# Chemical requirements of an antibody paratope on a K channel tetramerization domain-containing protein

The target was a K channel tetramerization domain-containing protein from Bilateria, and the binder was an antibody Fv. The site poses a mixed chemical problem. Acidic residues (D27, E70, D91) lie close to basic ones (K28, R39, K82), hydrophobic side chains (W26, F31, V34, F87) sit between them, and the loops around S29 and G94 expose backbone polar groups. A binder must therefore match charge, cover greasy surface and satisfy polar groups within one small area. Structures and binding effects alike were computed by prediction models; none was measured at the bench.

Target sequence: MSEERSMVNVLVNVCRFSTSRNTLLWDKSSFFSVLLSGRIPSCKDEEGAYFIDRDPTVFAFILNYLRTGELNLVGIDPVTLKNEAQFYGLDSLGF

Starting heavy-chain and light-chain sequences: VH: QVQLQQPGAELVKPGASVKLSCKASGYTFTNHNMHWVKQRPGRGLEWIGRINPNLGVAAYNEKFKSKATLQVDKPSSTAYMQLSSLTSEDSAVYYCARSNIDTGGAMDYWGQGTTLTVSS VL: QAVVTQESALTTSPGETVTLTCRSSTGAVTERHWANWVQEKPDHLFTGLIGGTSNRFPGVPARFSGSLIGDKAALTITGGQTEDEAIYFCALRYRDVTVFGGGTKLTVL

In silico complex, binder last:
């Protein structure tokens, strides 16, 4: 299995997400490049999941965007999404 | 007023490395990505890459991945691009340009450019 | 690698409307390409005009507008001025990579 297709588990607060390396690295100038680089100390739990201390509900919207390239704003406050997009370094989500 | 200050010229020898600077002022440096662009006469513009100054990570045009390294120094609000193993093909004007925060990384403010000459 | 294509040159007259286009080798240009337009005037003076297809940056004259027309991004100058004589570059974003077009030289006679 190529590294791009490897499963990556992400624990956002108390919610677990599974995705591929290629999905998270959709934009190489994003926070996910730092997260997956191994340069952030203590970024994994004991089972190897990358830990993110942020709102998991907003993360789900961001992950869907990374998967599809499309943004569905139903059920999310645009200001909240913009603030989290800035944290994740995703300038394509500035609206 | 937003300003991006670049040295006007650099003269270097083939095979050397050079570090080009871009000092930003008039805005919060860490809130905007910084792009680097190459211009040779008659060849238009080539996008080299973009760096997130808060995170210190970059996206590159594949053509430049082994040539250019993008860096920032947050305390001085300065972006850097290092070019390695210089050849005559690297002689060009190099610009830094700031991303507009709300438009998917469109480049709103540009530096005046640094003219790099690679000559024996 | 995607290729972005623009007209090499266009001529207009003061007061006329002119439209510059920007085509992608990968297919139709969409909002997901975040088309942006940059003006180059003499002595390497670059100014951003429009990003995100249609969003004019602060201070850019209202005569400049951006849109998608058919399969292309477009920059329209309504009532062009002599000072609009310049080279205009478009750029399209493909995921995290940006590609410039070859530039259009606009002459205003």
């Amino acid at each position: 299995m190529s590294e791009e297709r490897s499963m990556v588990n992400v624990l956002v607060n108390v919610c677990r997400f599974s995705t591929s390396r290629n999905t998270l690295l959709w934009d190489k100038s994003s926070f996910f490049s730092v997260l997956l680089s191994g340069r952030i100390p203590s970024c994994k739990d004991e089972e190897g999941a990358y830990f993110i201390d942020r709102d998991p509900t907003v993360f789900a919207f961001i992950l869907n965007y990374l998967r599809t390239g499309e943004l569905n704003l139903v059920g999310i406050d645009p200001v909240t999404l913009k603030n989290e997009a800035q944290f994740y370094g995703l300038d394509s989500l500035g609206f | 007023q937003v300003q991006l200050q670049q040295p006007g010229a650099e003269l270097v020898k083939p095979g050397a490395s050079v570090k080009l600077s871009c000092k930003a002022s008039g805005y919060t440096f860490t809130n905007h990505n910084m792009h680097w662009v190459k211009q040779r006469p008659g060849r238009g513009l080539e996008w080299i890459g973009r760096i997130n100054p808060n995170l210190g990570v970059a996206a590159y045009n594949e053509k430049f991945k082994s040539k250019a390294t993008l860096q920032v120094d947050k305390p001085s609000s300065t972006a850097y691009m290092q070019l390695s193993s210089l050849t005559s093909e690297d002689s060009a004007v190099y610009y830094c340009a700031r991303s507009n925060i709300d438009t998917g990384g469109a480049m709103d403010y540009w530096g005046q450019g640094t003219t790099l000459t690679v000559s024996s | 690698q995607a290729v972005v294509t623009q007209e090499s040159a266009l001529t207009t007259s003061p007061g006329e409307t002119v439209t510059l286009t920007c085509r992608s080798s990968t297919g139709a240009v969409t909002e997901r390409h975040w088309a942006n337009w940059v003006q180059e005037k003499p002595d390497h003076l670059f100014t951003g005009l429009i990003g995100g297809t249609s969003n004019r940056f602060p201070g850019v004259p209202a005569r400049f507008s951006g849109s998608l027309i058919g399969d292309k991004a477009a920059l329209t100058i309504t009532g062009g001025q002599t000072e609009d004589e310049a080279i205009y570059f478009c750029a399209l974003r493909y995921r995290d990579v940006t590609v410039f077009g070859g530039g259009t030289k606009l002459t205003v006679l």

Numbering runs sequentially along each chain. In the starting model, heavy-chain R50 (CDR-H2) paired with target D27 and hydrogen-bonded to S29, while heavy-chain D102 (CDR-H3) paired with K82. Light-chain R93 (CDR-L3) bridged D27 and D91. Each step below was compared with the best design so far, called the reference.

1. Step 1 combined heavy-chain V to A at position 57 (CDR-H2), heavy-chain I to F at position 101 (CDR-H3) and light-chain H to T at position 33 (CDR-L1). The variant ranked better than the reference, and all three mutations were carried forward. V57 had packed against target S29, S33 and V34; A57 kept only S29. I101 had merely grazed Q86 and D91, whereas F101 packed against Q86, G89 and D91. Light-chain position 33 made no steady contact either way. The broader aromatic surface of F101 may have helped, but the mutations were not separated.

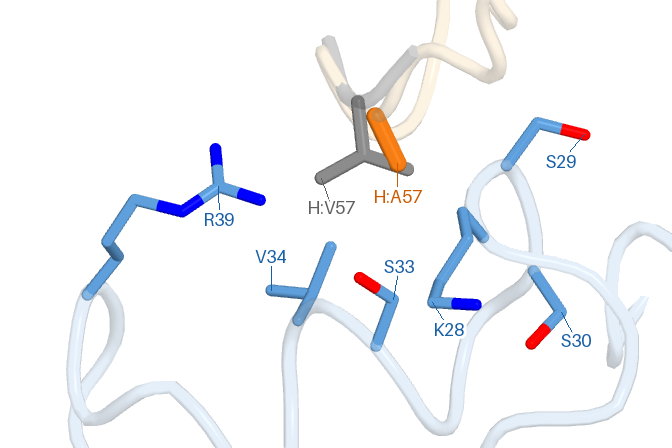
Heavy-chain V57A near target K28, S29, S33 and V34, with the old side chain gray, the new one orange and target residues blue. Throughout, dashed lines are the polar contacts of just the one model drawn; the description keeps to bonds found in a majority of the models.

2. Step 2 brought together three heavy-chain mutations: R to E at position 50, A to L at position 59 (both CDR-H2) and S to A at position 99 (CDR-H3). The variant ranked far worse, and the reference stood. R50 had paired with D27 and D91 and hydrogen-bonded to S29; A59 had packed against K28, and S99 had lightly touched D91. The model offered no dependable arrangement for the new complex. Reversing the charge at position 50 would set E50 against two target acids, a plausible cause of the loss.

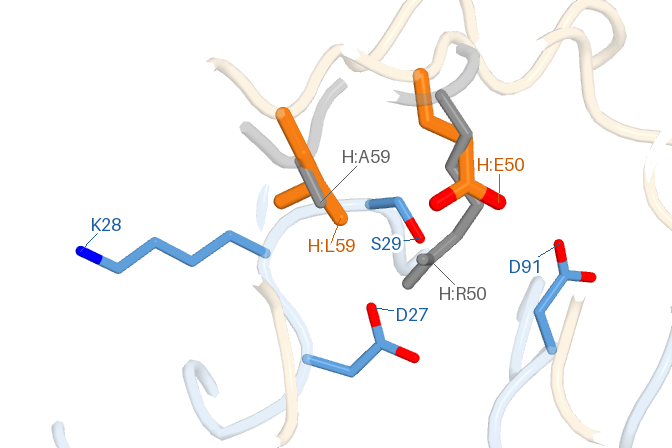
Heavy-chain R50E and A59L near target D27, K28, S29 and D91.

3. Step 3 paired heavy-chain A to P at position 57 with heavy-chain G to S at position 104 (CDR-H3). Predicted binding was far weaker, so neither mutation was kept. A57 had packed against S29, and G104 had shared a backbone-to-backbone hydrogen bond with D91. The variant's binding pose could not be modelled reliably. Proline restricts the backbone and may have disturbed CDR-H2, though the two changes cannot be told apart.

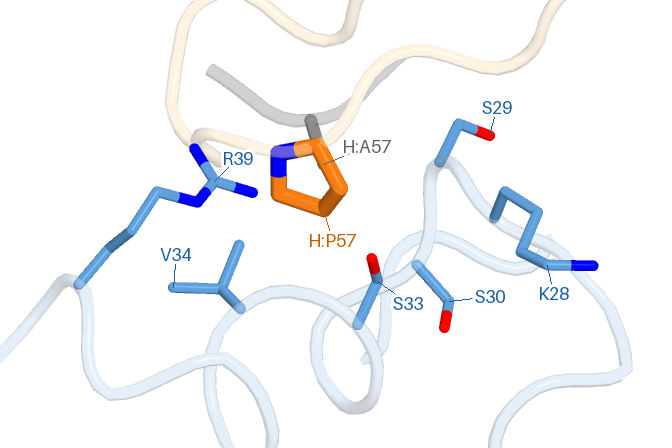
Heavy-chain A57P, laid onto the earlier design's pose, near target S29, S30, S33 and V34.

4. Step 4 joined heavy-chain L to Y at position 55, G to A at position 56 (both CDR-H2) and S to G at position 99. This design ranked higher and became the new reference with all three mutations. L55 had packed against S30 and F31. Y55 instead covered F31, V34 and F87, and its side chain hydrogen-bonded to the backbone of F87. A56 only grazed R39, and G99 lost a slight contact with D91. R50 gave up its salt bridge with D91 but kept D27. An aromatic ring with a polar hydroxyl seems suited to this patch, although the gain belongs to the set.

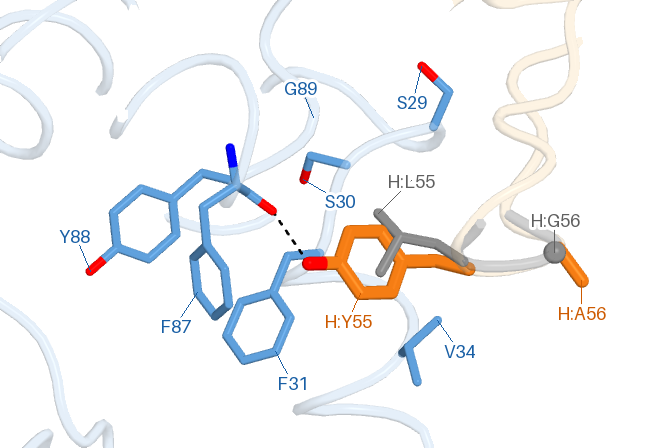
Heavy-chain L55Y and G56A near target F31, V34 and F87.

5. Step 5 merged heavy-chain R to K at position 50, heavy-chain F to H at position 101 and light-chain D to N at position 96 (CDR-L3). The variant is expected to be a far weaker binder, and the reference was unchanged. K50 still paired with D27, and also with D91. H101, however, packed only against Q86, where F101 had covered A85, Q86, L90, D91 and G94. N96 exchanged a side-chain hydrogen bond to the backbone of K28 for one to that of W26. Histidine's smaller, more polar ring may account for part of the loss.

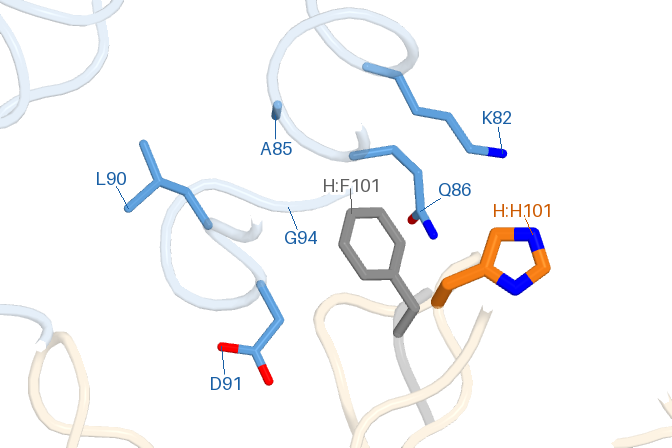
Heavy-chain F101H near target A85, Q86, L90, D91 and G94.

6. Step 6 grouped three heavy-chain mutations: N to K at position 33 (CDR-H1), R to W at position 50 and A to D at position 57. It ranked far worse than the reference, which was retained. N33 had hydrogen-bonded to D91; K33 formed salt bridges with both D27 and D91. W50 lost the salt bridge with D27 but packed against S29 and D91, while D57 paired with R39. Heavy-chain N52 lost its contacts with S29. With so many apparent gains, the contacts do not explain the size of the drop.

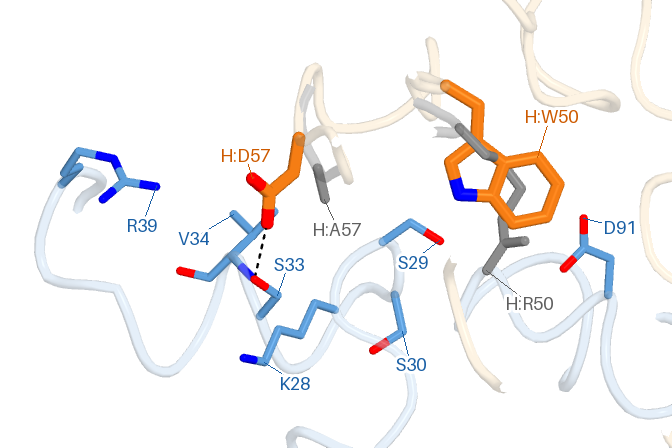
Heavy-chain A57D and R50W near target S29, V34, R39 and D91.

7. Step 7 coupled heavy-chain A to I at position 57 with heavy-chain A to Y at position 59. Predicted binding was much weaker, and both alanines stayed. I57 added V34 to the existing contact with S29, and Y59 still packed against K28. Elsewhere, Y55 lost its packing against F87 and F101 its packing against G94. The added bulk may have shifted the loop away from these contacts.

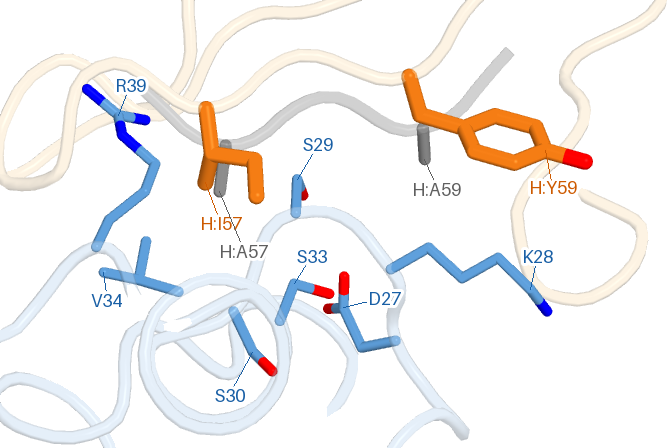
Heavy-chain A57I and A59Y near target K28, S29 and V34.

8. Step 8 assembled heavy-chain Y to L at position 55, D to L at position 102 and G to D at position 104. The result ranked far below the reference, which carried on unaltered. Y55 had covered F31, V34 and F87, D102 had paired with K82, and G104 had touched D91 and S92 only lightly. No trustworthy pose emerged for the variant. Leucine at 102 cannot replace the negative charge facing K82, one possible contributor among three.

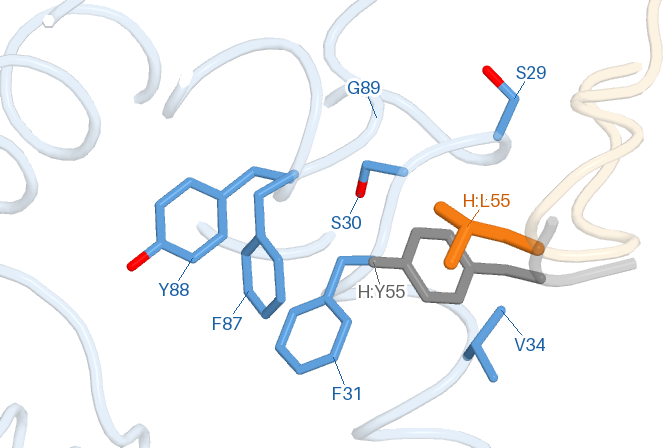
Heavy-chain Y55L near target F31, V34 and F87.

9. Step 9 united heavy-chain N to R at position 52, Y to R at position 55 and A to L at position 58, all in CDR-H2. Again the variant ranked far worse, and none of the three was adopted. N52 had packed against S29 and hydrogen-bonded to its backbone; A58 had only brushed K28 and S29. The altered complex had no well-defined predicted pose. A charged arginine is probably a poor substitute for tyrosine over hydrophobic F31, V34 and F87.

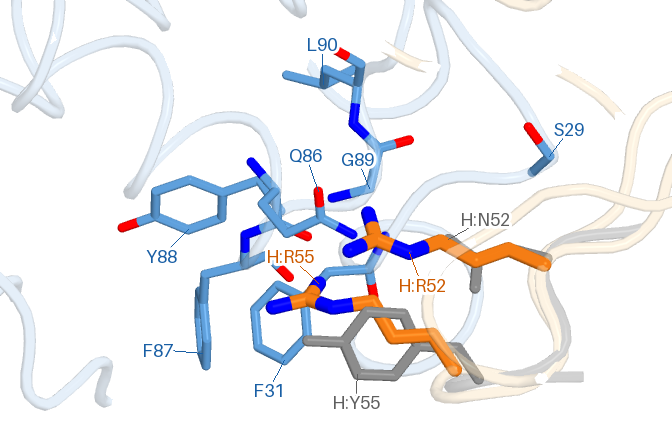
Heavy-chain Y55R and N52R, laid onto the earlier design's pose, near target S29, F31 and F87.

10. Step 10 linked three CDR-H3 mutations in the heavy chain: F to W at position 101, D to P at position 102 and G to Y at position 104. The model expects a far weaker binder, and the reference held. W101 packed against K82, D91 and F95, giving up A85, Q86, L90 and G94. P102 merely skimmed G94 and F95. Y104 gained packing against S92 and G94 and a side-chain hydrogen bond to the backbone of G94. Uncharged proline could not keep the salt bridge with K82, which may have outweighed those gains.

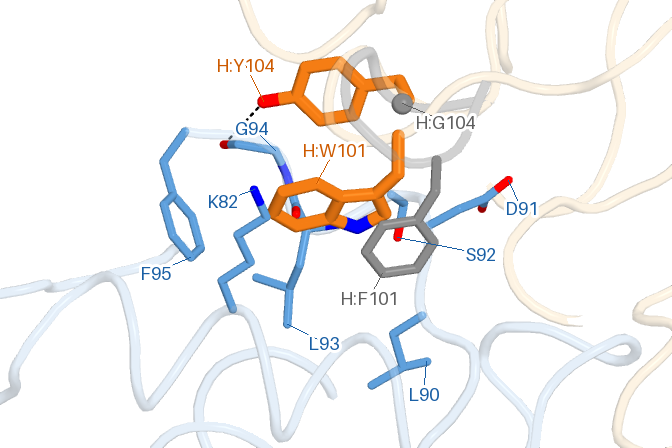
Heavy-chain F101W and G104Y near target K82, D91, S92, G94 and F95.

11. Step 11 matched heavy-chain F to Y at position 101 with heavy-chain G to N at position 105 (CDR-H3). The variant ranked worse, and the reference was kept. Y101 retained Q86 and D91 but lost A85, L90 and G94. N105 gained packing and a hydrogen bond with D91, while the backbone of heavy-chain N31 lost its hydrogen bond to Q86. The lost coverage around position 101 probably cost more than the new polar contact returned.

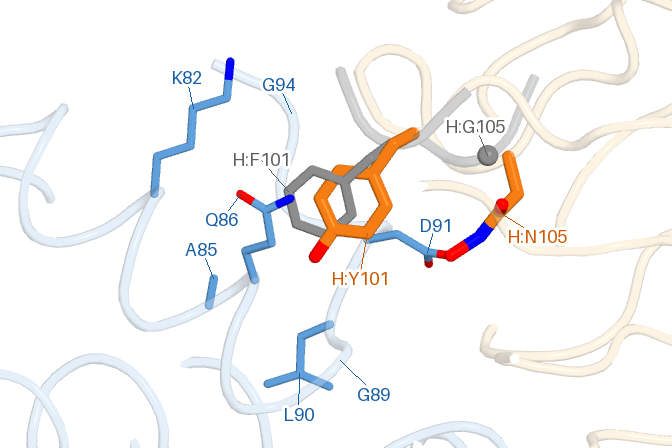
Heavy-chain F101Y and G105N near target A85, Q86, L90, D91 and G94.

12. Step 12 mixed heavy-chain N to K at position 54 (CDR-H2), heavy-chain G to S at position 104 and light-chain N to K at position 55 (CDR-L2). The variant ranked level with the reference, which was not replaced. K54 grazed Q86 and F87, and S104 touched D91, S92, L93 and G94 only lightly. Light-chain K55 gained a side-chain hydrogen bond to the backbone of F95, while F101 lost its packing against G94. Small gains and losses may simply have balanced.

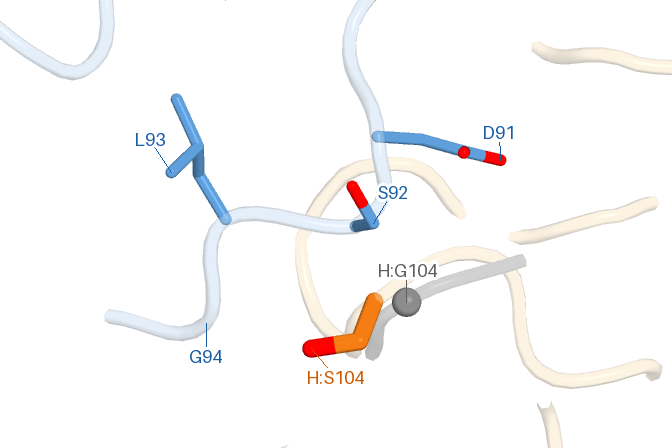
Heavy-chain G104S near target D91, S92, L93 and G94.

13. Step 13 placed heavy-chain F to L at position 101 alongside light-chain R to K at position 95 (CDR-L3). Predicted binding was weaker, so both original residues remained. L101 scarcely touched Q86, having lost the wide contact made by F101. K95 still packed against W26, as R95 had. Y55 also lost F87. Leucine's smaller, non-aromatic side chain probably covers this surface less well.

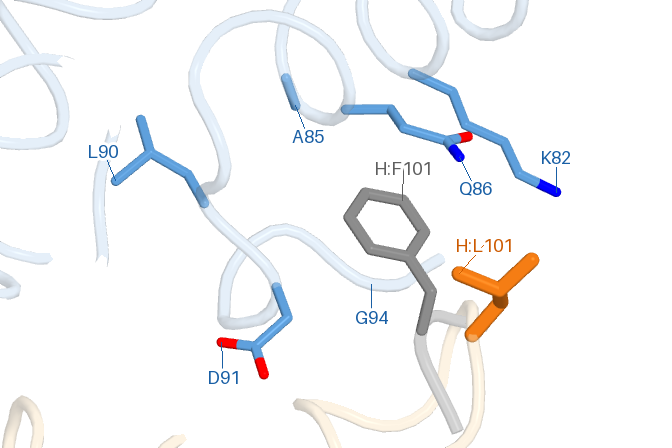
Heavy-chain F101L near target A85, Q86, L90, D91 and G94.

14. Step 14 put heavy-chain N to K at position 33 together with light-chain R to K at position 93 and R to W at position 95. It ranked worse than the reference, which again stood. K33 formed salt bridges with D27 and D91, but light-chain K93 kept only D91 of the two acids R93 had bridged. W95 still packed against W26. N52 lost its packing against S29, and Y55 its packing against F87. Those losses may have offset the added charge pairing.

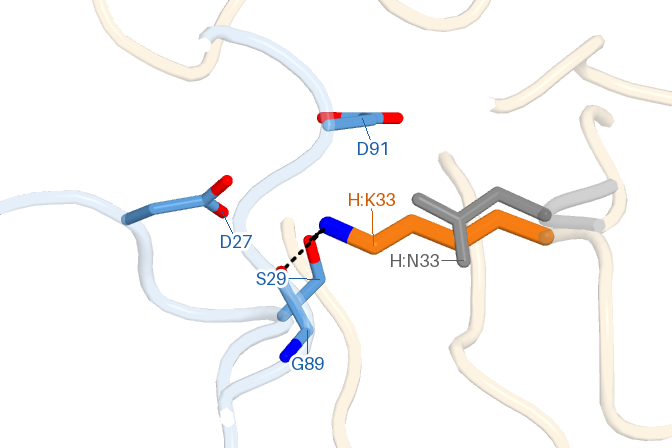
Heavy-chain N33K near target D27, S29, G89 and D91.

15. Step 15 set heavy-chain Y to F at position 55 beside heavy-chain A to S at position 57. The pair is expected to be a weaker binder, and neither mutation was retained. F55 packed against S30, F31, V34 and Y88 but lost F87. S57 added side-chain hydrogen bonds to the backbones of S29 and S30, while N52 lost its own to S29. Phenylalanine has no hydroxyl, so it could not keep tyrosine's hydrogen bond to the F87 backbone, a likely part of the cost.

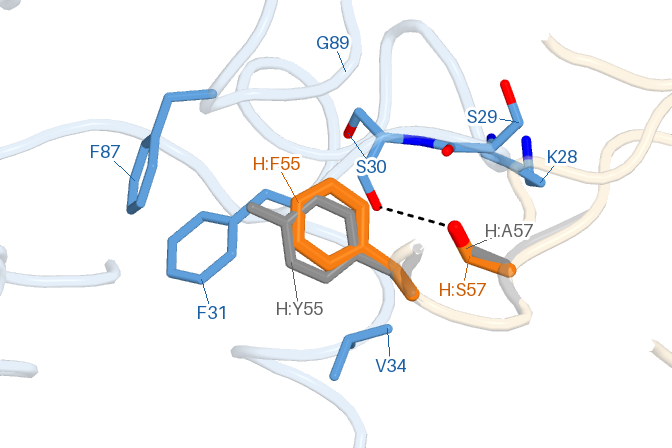
Heavy-chain Y55F and A57S near target S29, S30, F31, V34 and F87.

16. Step 16 combined heavy-chain G to S at position 104 with light-chain W to K at position 34 (CDR-L1). The variant ranked better, and both mutations entered the reference. S104 packed against S92 and hydrogen-bonded to the backbone of G94 through both its side chain and its own backbone. W34 had packed against S92 and F95; K34 instead made a side-chain hydrogen bond to the backbone of S92. F101 gained K82 but lost L90. Small or flexible polar side chains may suit this exposed backbone, though the two contributions remain unseparated.

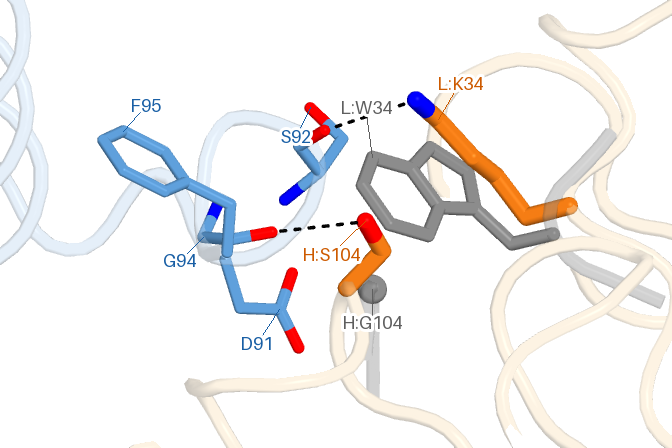
Heavy-chain G104S and light-chain W34K near target D91, S92, G94 and F95.

The design from step 16 was the overall best and ranked far better than the starting antibody.

Final heavy-chain and light-chain sequences: VH: QVQLQQPGAELVKPGASVKLSCKASGYTFTNHNMHWVKQRPGRGLEWIGRINPNYAAAAYNEKFKSKATLQVDKPSSTAYMQLSSLTSEDSAVYYCARGNFDTSGAMDYWGQGTTLTVSS VL: QAVVTQESALTTSPGETVTLTCRSSTGAVTERTKANWVQEKPDHLFTGLIGGTSNRFPGVPARFSGSLIGDKAALTITGGQTEDEAIYFCALRYRDVTVFGGGTKLTVL

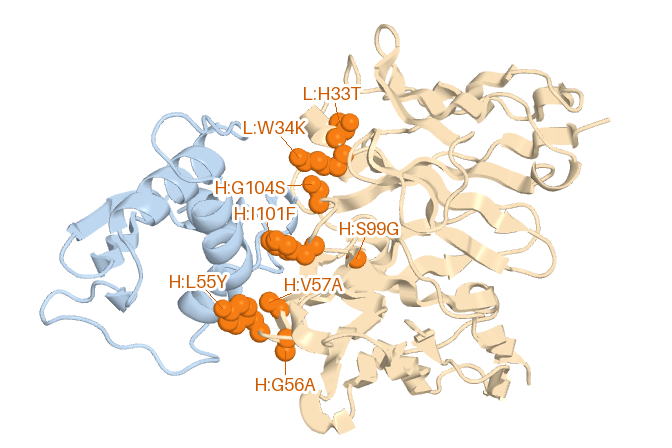
The whole final complex, with the target pale blue, the binder pale orange and side chains that differ from the start shown as orange spheres.

**What this target wants from a binder**

The predictions favor positive charge facing D27 and D91, supplied by heavy-chain R50 and light-chain R93. Glutamate, lysine and tryptophan at position 50 all appeared in far weaker variants, though always with other mutations. Heavy-chain D102 supplies the opposite charge for K82, and both variants lacking it fell sharply. Extra charge is not a reliable gain: N33K added salt bridges in two losing combinations.

Two aromatic positions appear central. Heavy-chain Y55 suits the patch around F31 and F87, where leucine, arginine and phenylalanine all accompanied losses. Heavy-chain F101 covers the surface from K82 to G94, and histidine, tryptophan, tyrosine and leucine all fared worse in combination. Near S29 and K28, alanine at heavy-chain positions 57 and 59 is favored over the bulkier residues tried. Around S92 and G94, serine at heavy-chain position 104 and lysine at light-chain position 34 are favored together. Serine at 104 gave no gain in its other two combinations, so its own value remains uncertain.